Mutations in a nanobody directed at a Bacteroidales maltose/galactoside acetyltransferase domain-containing protein

Target sequence: MERKQMINELIIFSMRIKSYLFRHLNKLKFILLGVKLGKKPLIYNKVYLKVGRNSSIIIGDNFVFTSGNAVNPLCRNLYGCIATMPNARIQIGNNVGLSSTCIWAYKSIIIGNHVLIGGDVMLIDSDAHSLNSWDRRNSERDRENRKSEGIVIGNDVLIGTKSIILKGVHIGDRVIVGAGSVVTQDVENDCIVAGNPAKVIRKI

Starting nanobody, numbered sequentially along the chain: QVQLQESGGGLVQAGGSLRLSCAASGSISSKSAMGWYRQAPGKQREFVAISLGSGALLAGSVKGRFTISRDNAKNTVYLQMNSLEPEDTAVYYCNVLTKKDDYWGQGTQVTVSA

Backbone model:
Amino acid sequence: MERKQMINELIIFSMRIKSYLFRHLNKLKFILLGVKLGKKPLIYNKVYLKVGRNSSIIIGDNFVFTSGNAVNPLCRNLYGCIATMPNARIQIGNNVGLSSTCIWAYKSIIIGNHVLIGGDVMLIDSDAHSLNSWDRRNSERDRENRKSEGIVIGNDVLIGTKSIILKGVHIGDRVIVGAGSVVTQDVENDCIVAGNPAKVIRKI
Amino acid sequence: QVQLQESGGGLVQAGGSLRLSCAASGSISSKSAMGWYRQAPGKQREFVAISLGSGALLAGSVKGRFTISRDNAKNTVYLQMNSLEPEDTAVYYCNVLTKKDDYWGQGTQVTVSA
């Protein structure tokens, strides 16, 4: 056995041990913070989890979340994050895969079944700030006047790396979002969209 | 403004079946999520099932026993509950998520006797 092959096998073995430990620690962390987690979750490496008061996070079966440290190459050095503001809801179906994804719900973000989300995608259902410049000069008015509208992502959706899904967007079933897109409007079933703002490129 | 009307609750013996219906008044998108939650006395409201597009998600405790279906032409979601157990006893609430807000029905009582 060549020295190169032996070193490679030791590296792979070390990675398997680390993966095993993280998967168990992440599962425990999610449960302890009140996330309803389905069967066979695989949550790799460090992920940020922030659960607001009176909020809920529900995740279906066979959830895969890769995060940071190039766990896959598109994770790069960015850790994934799932966060709810008070009274918010995140609901993720079965067989969903995330890669250093940021999901920040002010109201609600719902993801269907068999959804794959590429590296460094952001889902945020709020402007986070008022669109009125005078409101933004006062922290209370800014907070009171920011707009939030729920996001819905259908089934069998593929979201390309570095895309941003903005408030109020409803994406239908079997949609493909091209990498680097900013989705600002609803997308009908069976479409490919891309760009900023994302537009329909073709129907499938 | 959306109003939700649930129906189909009642008393049933363990092993029995019930079908809940929830009709939404007003305009809702076919891409809106429609679903069911339940609340037993002294417990927090918990997720049961949601219909989204052509797919569904069910809570682990009801998977295999409950099914959810939807008639978009009637703006109605159905929960078929089979093999009912006493632990399924609760008030069942319809939920519709629109872009602007969540809407909740008044609830329908389901009671499963041993």

All structures and effects are computed predictions, and none has been confirmed by experiment.

1. When G55L is modeled, the complex is destabilized relative to the starting nanobody, which remains the parent sequence. Gly55 in CDR2 only grazes the target's Asn113 and Asn155, whereas leucine packs against its Gly112. The binder's Ser54 gains hydrogen bonds to Asn155, but its Leu52 and Ala56 lose their backbone hydrogen bonds to Asn155 and Asn113, and its Leu97 leaves the target's Ile110. The loop seems to accommodate leucine only by shifting.

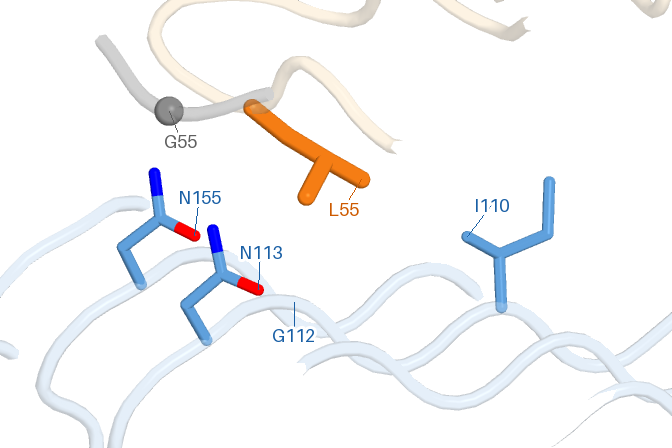
G55L near target Gly112, Asn113 and Asn155, with the old side chain gray, the new one orange and target residues blue. Each close-up shows one of several predicted models, with close polar atoms joined by dashes; the description keeps to bonds found in a majority of the models.

2. With S54H in place, predicted binding is far weaker than for the parent sequence, and the mutation is discarded. Ser54 in CDR2 hydrogen-bonds to the target's Asp173 through both backbone and side chain. The mutant cannot be placed reliably on the target, so its contacts are unknown. A rigid imidazole ring may fit poorly beside this target loop.

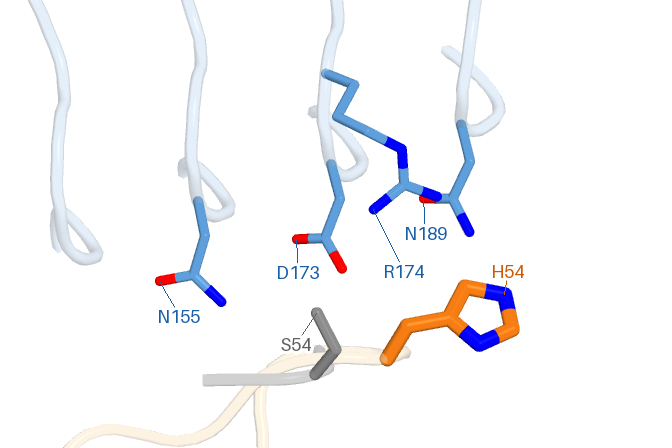
S54H with target Asn155, Asp173, Arg174 and Asn189.

3. If we introduce L97F, we see much looser predicted binding, so leucine is retained. Residue 97 in CDR3 packs against the target's Ser108 and Ile110 as either leucine or phenylalanine. The difference appears at the binder's Leu52, which moves from the target's Val152 to Ile110. The ring may crowd this hydrophobic patch, although so small a change in contacts hardly accounts for the size of the loss.

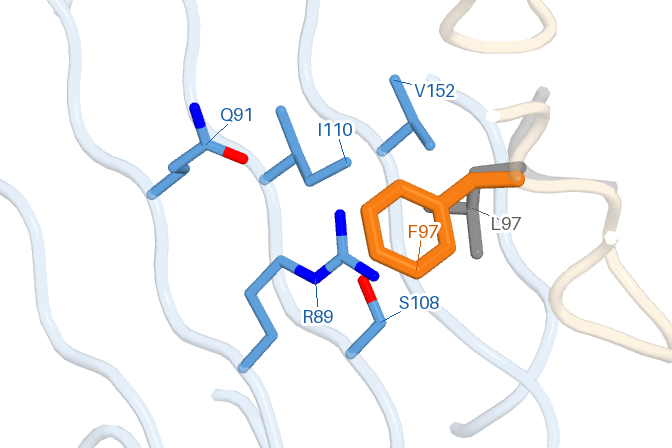
L97F with target Ser108, Ile110 and Val152.

4. Predicted binding, given S32Y and L97W, drops sharply, and neither mutation is kept. In the parent sequence, Ser32 in CDR1 lies at the fringe of the target's His170, and Leu97 rests on its Ser108 and Ile110. The model finds no dependable arrangement for the double mutant. Tryptophan could aggravate the crowding suspected for phenylalanine, but its effect cannot be separated from that of the tyrosine.

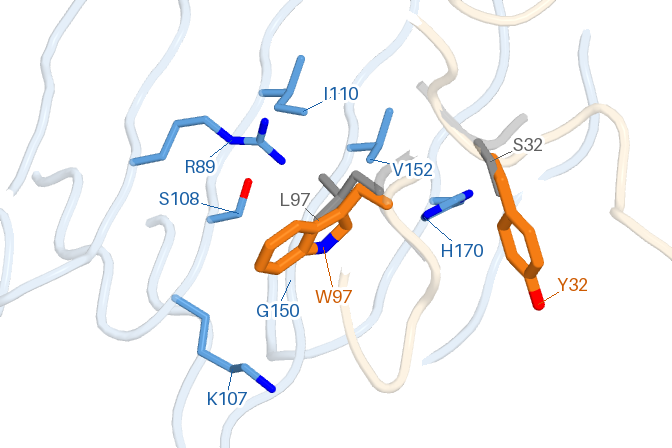
S32Y and L97W with target Ser108, Ile110, Val152 and His170.

5. Introducing N95Y lowers predicted binding, leaving the parent sequence unchanged. Asn95 in CDR3 hydrogen-bonds to Arg89 on a target strand, while tyrosine merely brushes Arg89 and Ser108. The binder's Tyr37 also loses its hydrogen bond to Arg89, and its Lys99 loses a backbone pairing with the target's Gly150. New packing by the binder's Leu52 and Leu57 apparently does not compensate, suggesting that a compact polar group suits this place beside the arginine.

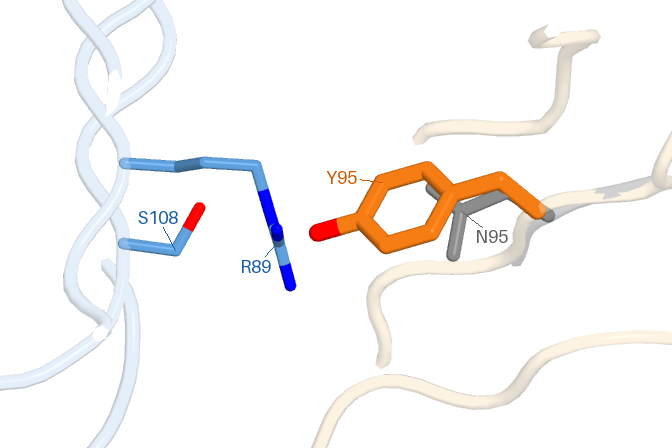
N95Y with target Arg89 and Ser108.

6. When L52Q and G55F are modeled together, the complex is severely destabilized, and both are set aside. Leu52 in CDR2 packs on the target's Val152 and Gly154 and makes a backbone hydrogen bond to its Asn155, close to the binder's Gly55. No trustworthy binding mode emerges for the mutant. A polar amide on a nonpolar surface, a ring in place of glycine, or both could be responsible.

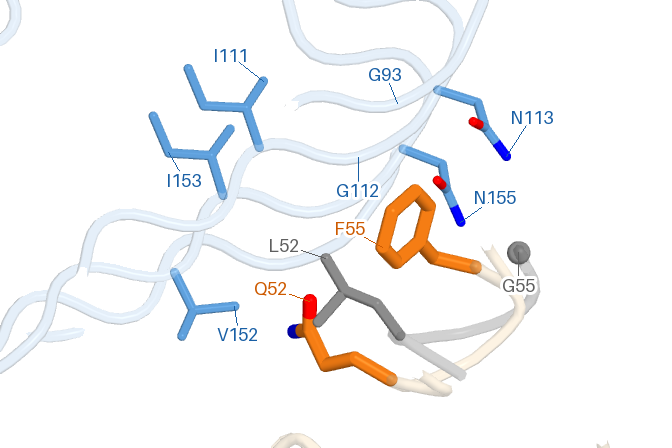
L52Q and G55F with target Gly112, Asn113, Val152 and Asn155.

7. With G53N and K100W in place, predicted binding is weaker, and the parent sequence stands. Gly53 in CDR2 makes little contact, whereas asparagine hydrogen-bonds to the target's Asp173 and Asn189. In CDR3, tryptophan loses the backbone hydrogen bond that Lys100 makes to the target's Lys107. Some packing is gained elsewhere, but the binder's Leu52 separates from Val152 and Asn155, and its Leu97 from Ile110. The new hydrogen bonds seem not to repay these losses, which cannot be assigned to either mutation.

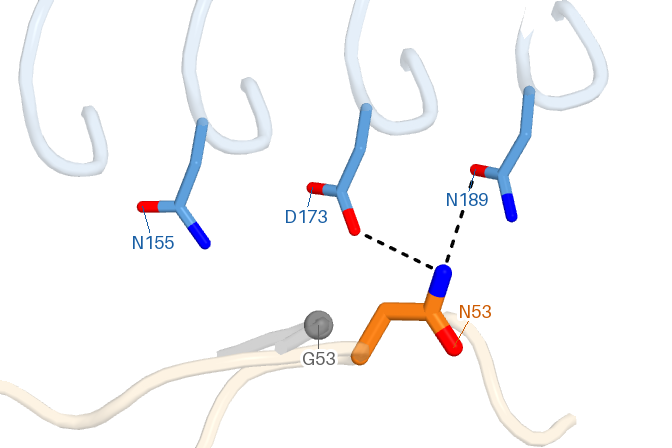
G53N with target Asn155, Asp173 and Asn189.

8. If we introduce L57A, the prediction is for much looser binding, and the mutation is dropped. Leu57 in CDR2 lies against the target's Gln91 and Gly93, and the alanine mutant has no well-defined position on the target. Because glycine lacks a side chain, it leaves a surface that a large neighbor can cover closely. A methyl group is probably too short to do so.

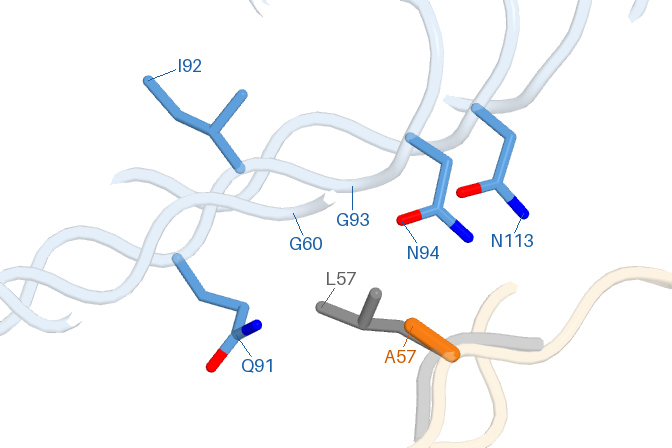
L57A with target Gln91, Ile92 and Gly93.

9. Predicted binding, given G53Y, falls steeply, so glycine stays. Unlike Gly53, the tyrosine packs against the target's Ile171 and Gly172, and the binder's Tyr37 gains packing on Arg89. However, the binder's Lys31 leaves the target's His170, and its Leu52 loses both Val152 and the backbone bond to Asn155. Those two Leu52 contacts also vanish in the mutant carrying G53N, which suggests that a side chain here can displace the neighboring part of CDR2.

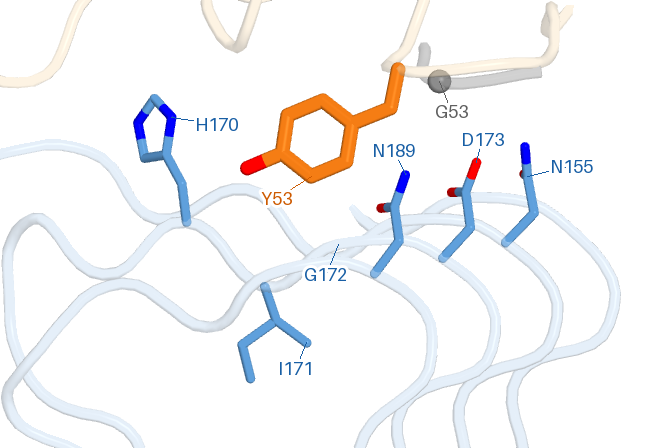
G53Y with target Asn155, His170, Ile171 and Gly172.

10. Introducing S54M leaves predicted binding essentially intact, and the parent sequence keeps its serine. Methionine gives up both hydrogen bonds to the target's Asp173 and sits only loosely by Asn155, Asp173 and Arg174. Those bonds therefore appear dispensable, and their loss alone would not explain the histidine result. A flexible chain may find room where a ring cannot.

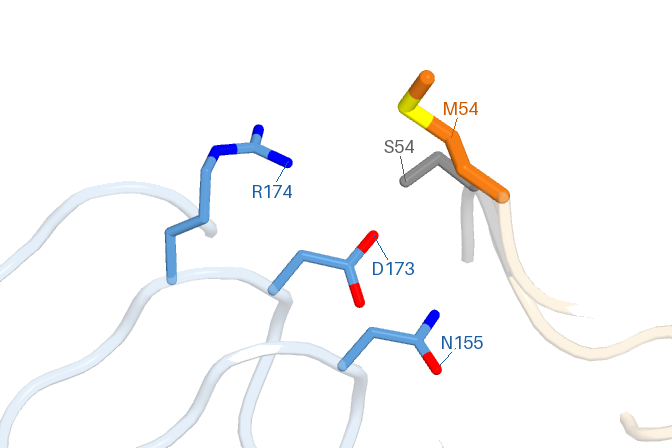
S54M with target Asn155, Asp173 and Arg174.

11. When D102E is modeled, the complex is strongly destabilized, and aspartate is retained. Asp102 in CDR3 forms a salt bridge with the target's Arg89, and glutamate forms one too. The extra methylene could impose a less favorable geometry, but the contacts do not explain this result.

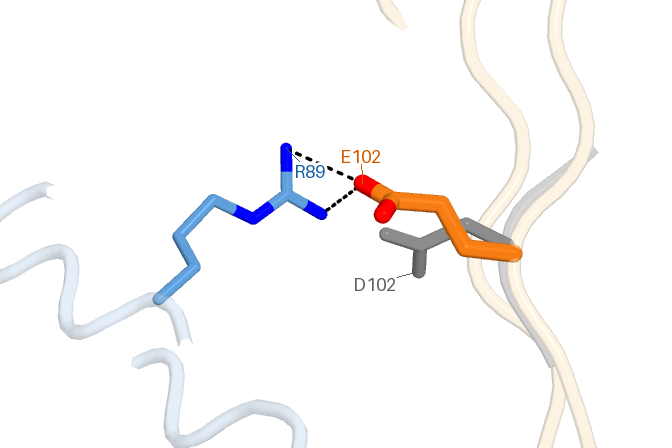
D102E with target Arg89.

12. With L52V in place, predicted binding is stronger, and this mutant becomes the parent sequence. Valine keeps the backbone hydrogen bond to the target's Asn155 but gives up leucine's packing on Val152 and Gly154. Meanwhile, the binder's Lys31 gains packing against the target's Asp186. A shorter hydrophobic side chain may let the nanobody settle more comfortably, although the contacts alone give no clear reason for the gain.

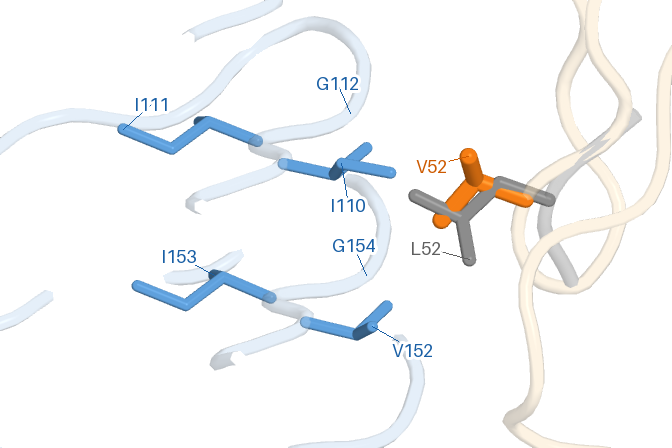
L52V with target Ile110, Gly112, Val152 and Gly154.

13. If we introduce G53D and L97V, we see looser predicted binding than for the L52V parent sequence, and neither is adopted. Aspartate at 53 adds hydrogen bonds to the target's Asn189 and the backbone of its Asp173, but also brings two negative charges together. Valine at 97 keeps contact with the target's Ile110 and loses Ser108. Repulsion is plausible, and the result fits the earlier losses on replacing Gly53, but neither mutation is tested alone.

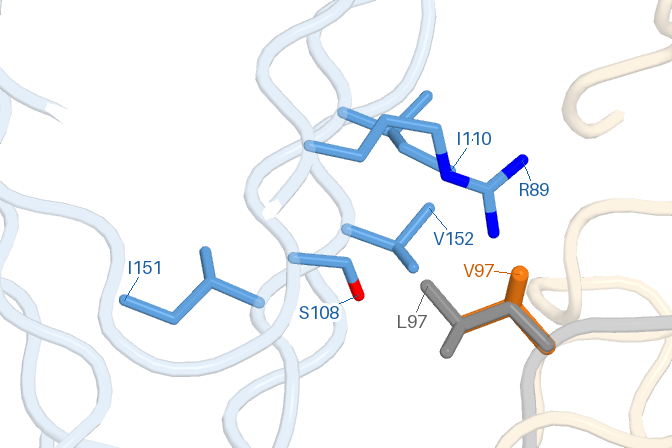
L97V with target Arg89, Ser108 and Ile110.

14. Predicted binding, given G55T, stays about level, and the mutation is not carried forward. Like the glycine it replaces, threonine touches the target only lightly, here around Gly112, Asn155 and Asp173. The binder's Val52 and Ser54 lose their backbone hydrogen bonds, while Val52 gains packing on the target's Val152, Lys99 packs on its Gly168, and Lys31 trades packing on its Asp186 for a salt bridge. These changes seem to cancel, so threonine is tolerated where the larger leucine is costly.

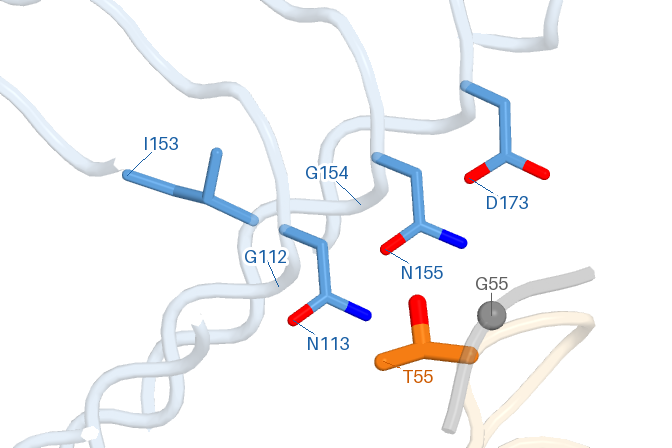
G55T with target Gly112, Gly154, Asn155 and Asp173.

15. Introducing G55H and A56V greatly lowers predicted binding, and both are discarded. In the parent sequence, Gly55 sits near the target's Asn113, and the backbone of Ala56 hydrogen-bonds to that residue. The mutant's placement is too uncertain for contacts to be read. Added bulk at adjacent CDR2 positions may block this close approach, consistent with the other large residues at 55, though valine may contribute as well.

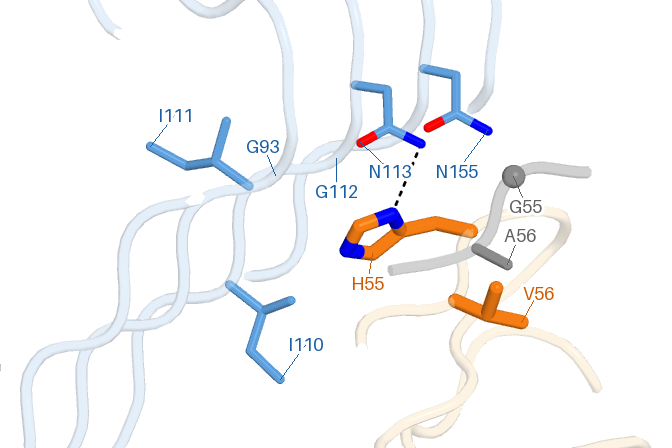
G55H and A56V with target Gly112, Asn113 and Asn155.

16. When A33P is modeled, the complex is stabilized, and the mutation joins L52V in the parent sequence. Ala33 in CDR1 scarcely reaches the target's Ile110, whereas proline packs against both Ile110 and Val152. The binder's Lys31 shifts its packing from the target's Asp186 to Glu188, and its Lys99 packs on Gly168. The compact nonpolar ring probably fills space over the two strand residues and may also stiffen CDR1.

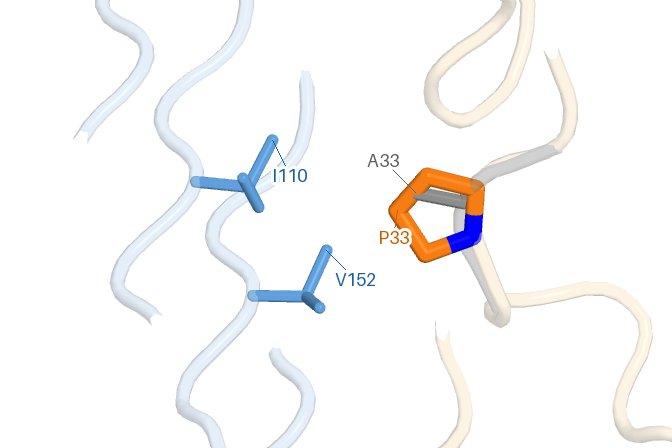
A33P with target Ile110 and Val152.

17. With S54E and L97A in place, predicted binding is stronger than for the parent sequence, and both are carried forward. Glutamate keeps the backbone hydrogen bond to the target's Asp173 and, despite lying against that like charge, reaches Arg174 to form a salt bridge. Alanine at 97 largely withdraws from the target, while the binder's Ile50 gains packing on Ile110 and its Val52 on Gly112. The gain could come from the ion pair, from relieved crowding, or from both.

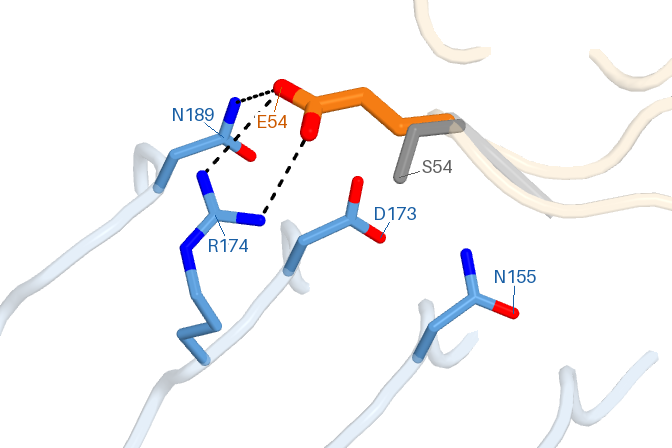
S54E with target Asp173, Arg174 and Asn189.

18. If we introduce L57F, predicted binding holds steady, and the parent sequence is unchanged. Phenylalanine covers the target's Gln91 and Gly93, as leucine does, and extends to Ile92. Taken with the alanine result, this suggests that the position needs a sizable hydrophobic side chain but gains little from going beyond leucine.

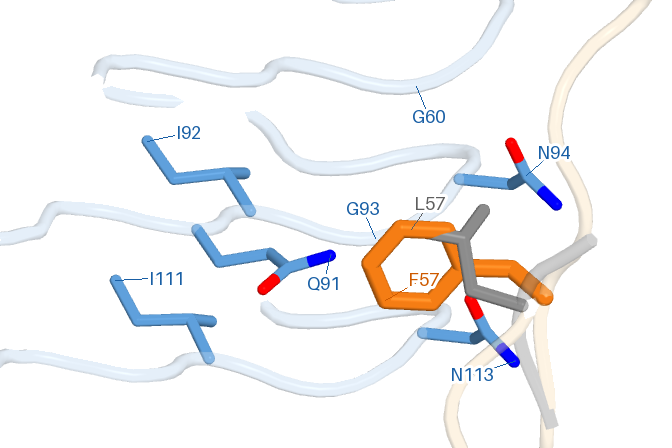
L57F with target Gln91, Ile92 and Gly93.

The best design overall carries A33P, L52V, S54E and L97A. Its interface is modeled with confidence, and its predicted binding is far stronger than that of the starting nanobody.

Final sequence: QVQLQESGGGLVQAGGSLRLSCAASGSISSKSPMGWYRQAPGKQREFVAISVGEGALLAGSVKGRFTISRDNAKNTVYLQMNSLEPEDTAVYYCNVATKKDDYWGQGTQVTVSA

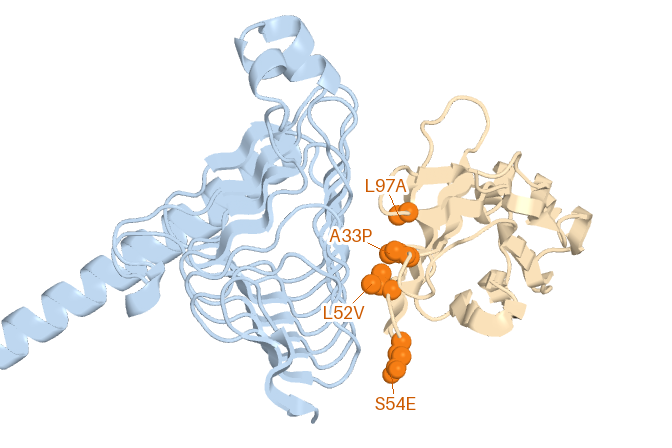
The final complex, with the target pale blue, the binder pale orange and side chains that differ from the start shown as orange spheres.

The predictions favor a binder that covers the target's strands with closely fitted nonpolar side chains. Pro33, Ile50 and Val52 of the binder share the target's Ile110, with proline also reaching Val152. Framework Phe47 rests on the target's Ile58 and Gln91, and binder position 57 needs a residue such as leucine or phenylalanine over Gln91 and Gly93. At binder position 97, aromatic rings are disfavored, while alanine works in combination with Glu54.

Around this core, the models favor complementary polar groups. The target's Arg89 is held by the binder's Tyr37, Asn95 and Asp102, and even glutamate at 102 is a poor substitute. The binder's Lys31, Lys63, Lys99 and Lys100 pair with the target's Glu188, Asp61, Asp186 and Glu149, respectively, while its Glu54 and Asp101 pair with Arg174 and Lys107. Most of these ion pairs are not tested individually.

Finally, the predictions favor a CDR2 whose backbone can approach the target's Asn113, Asn155 and Asp173. That means glycine at binder position 53, glycine or threonine at 55, and serine or a flexible chain at 54. Rings at these three positions are best avoided, as are bulky additions that make a new contact while displacing existing ones.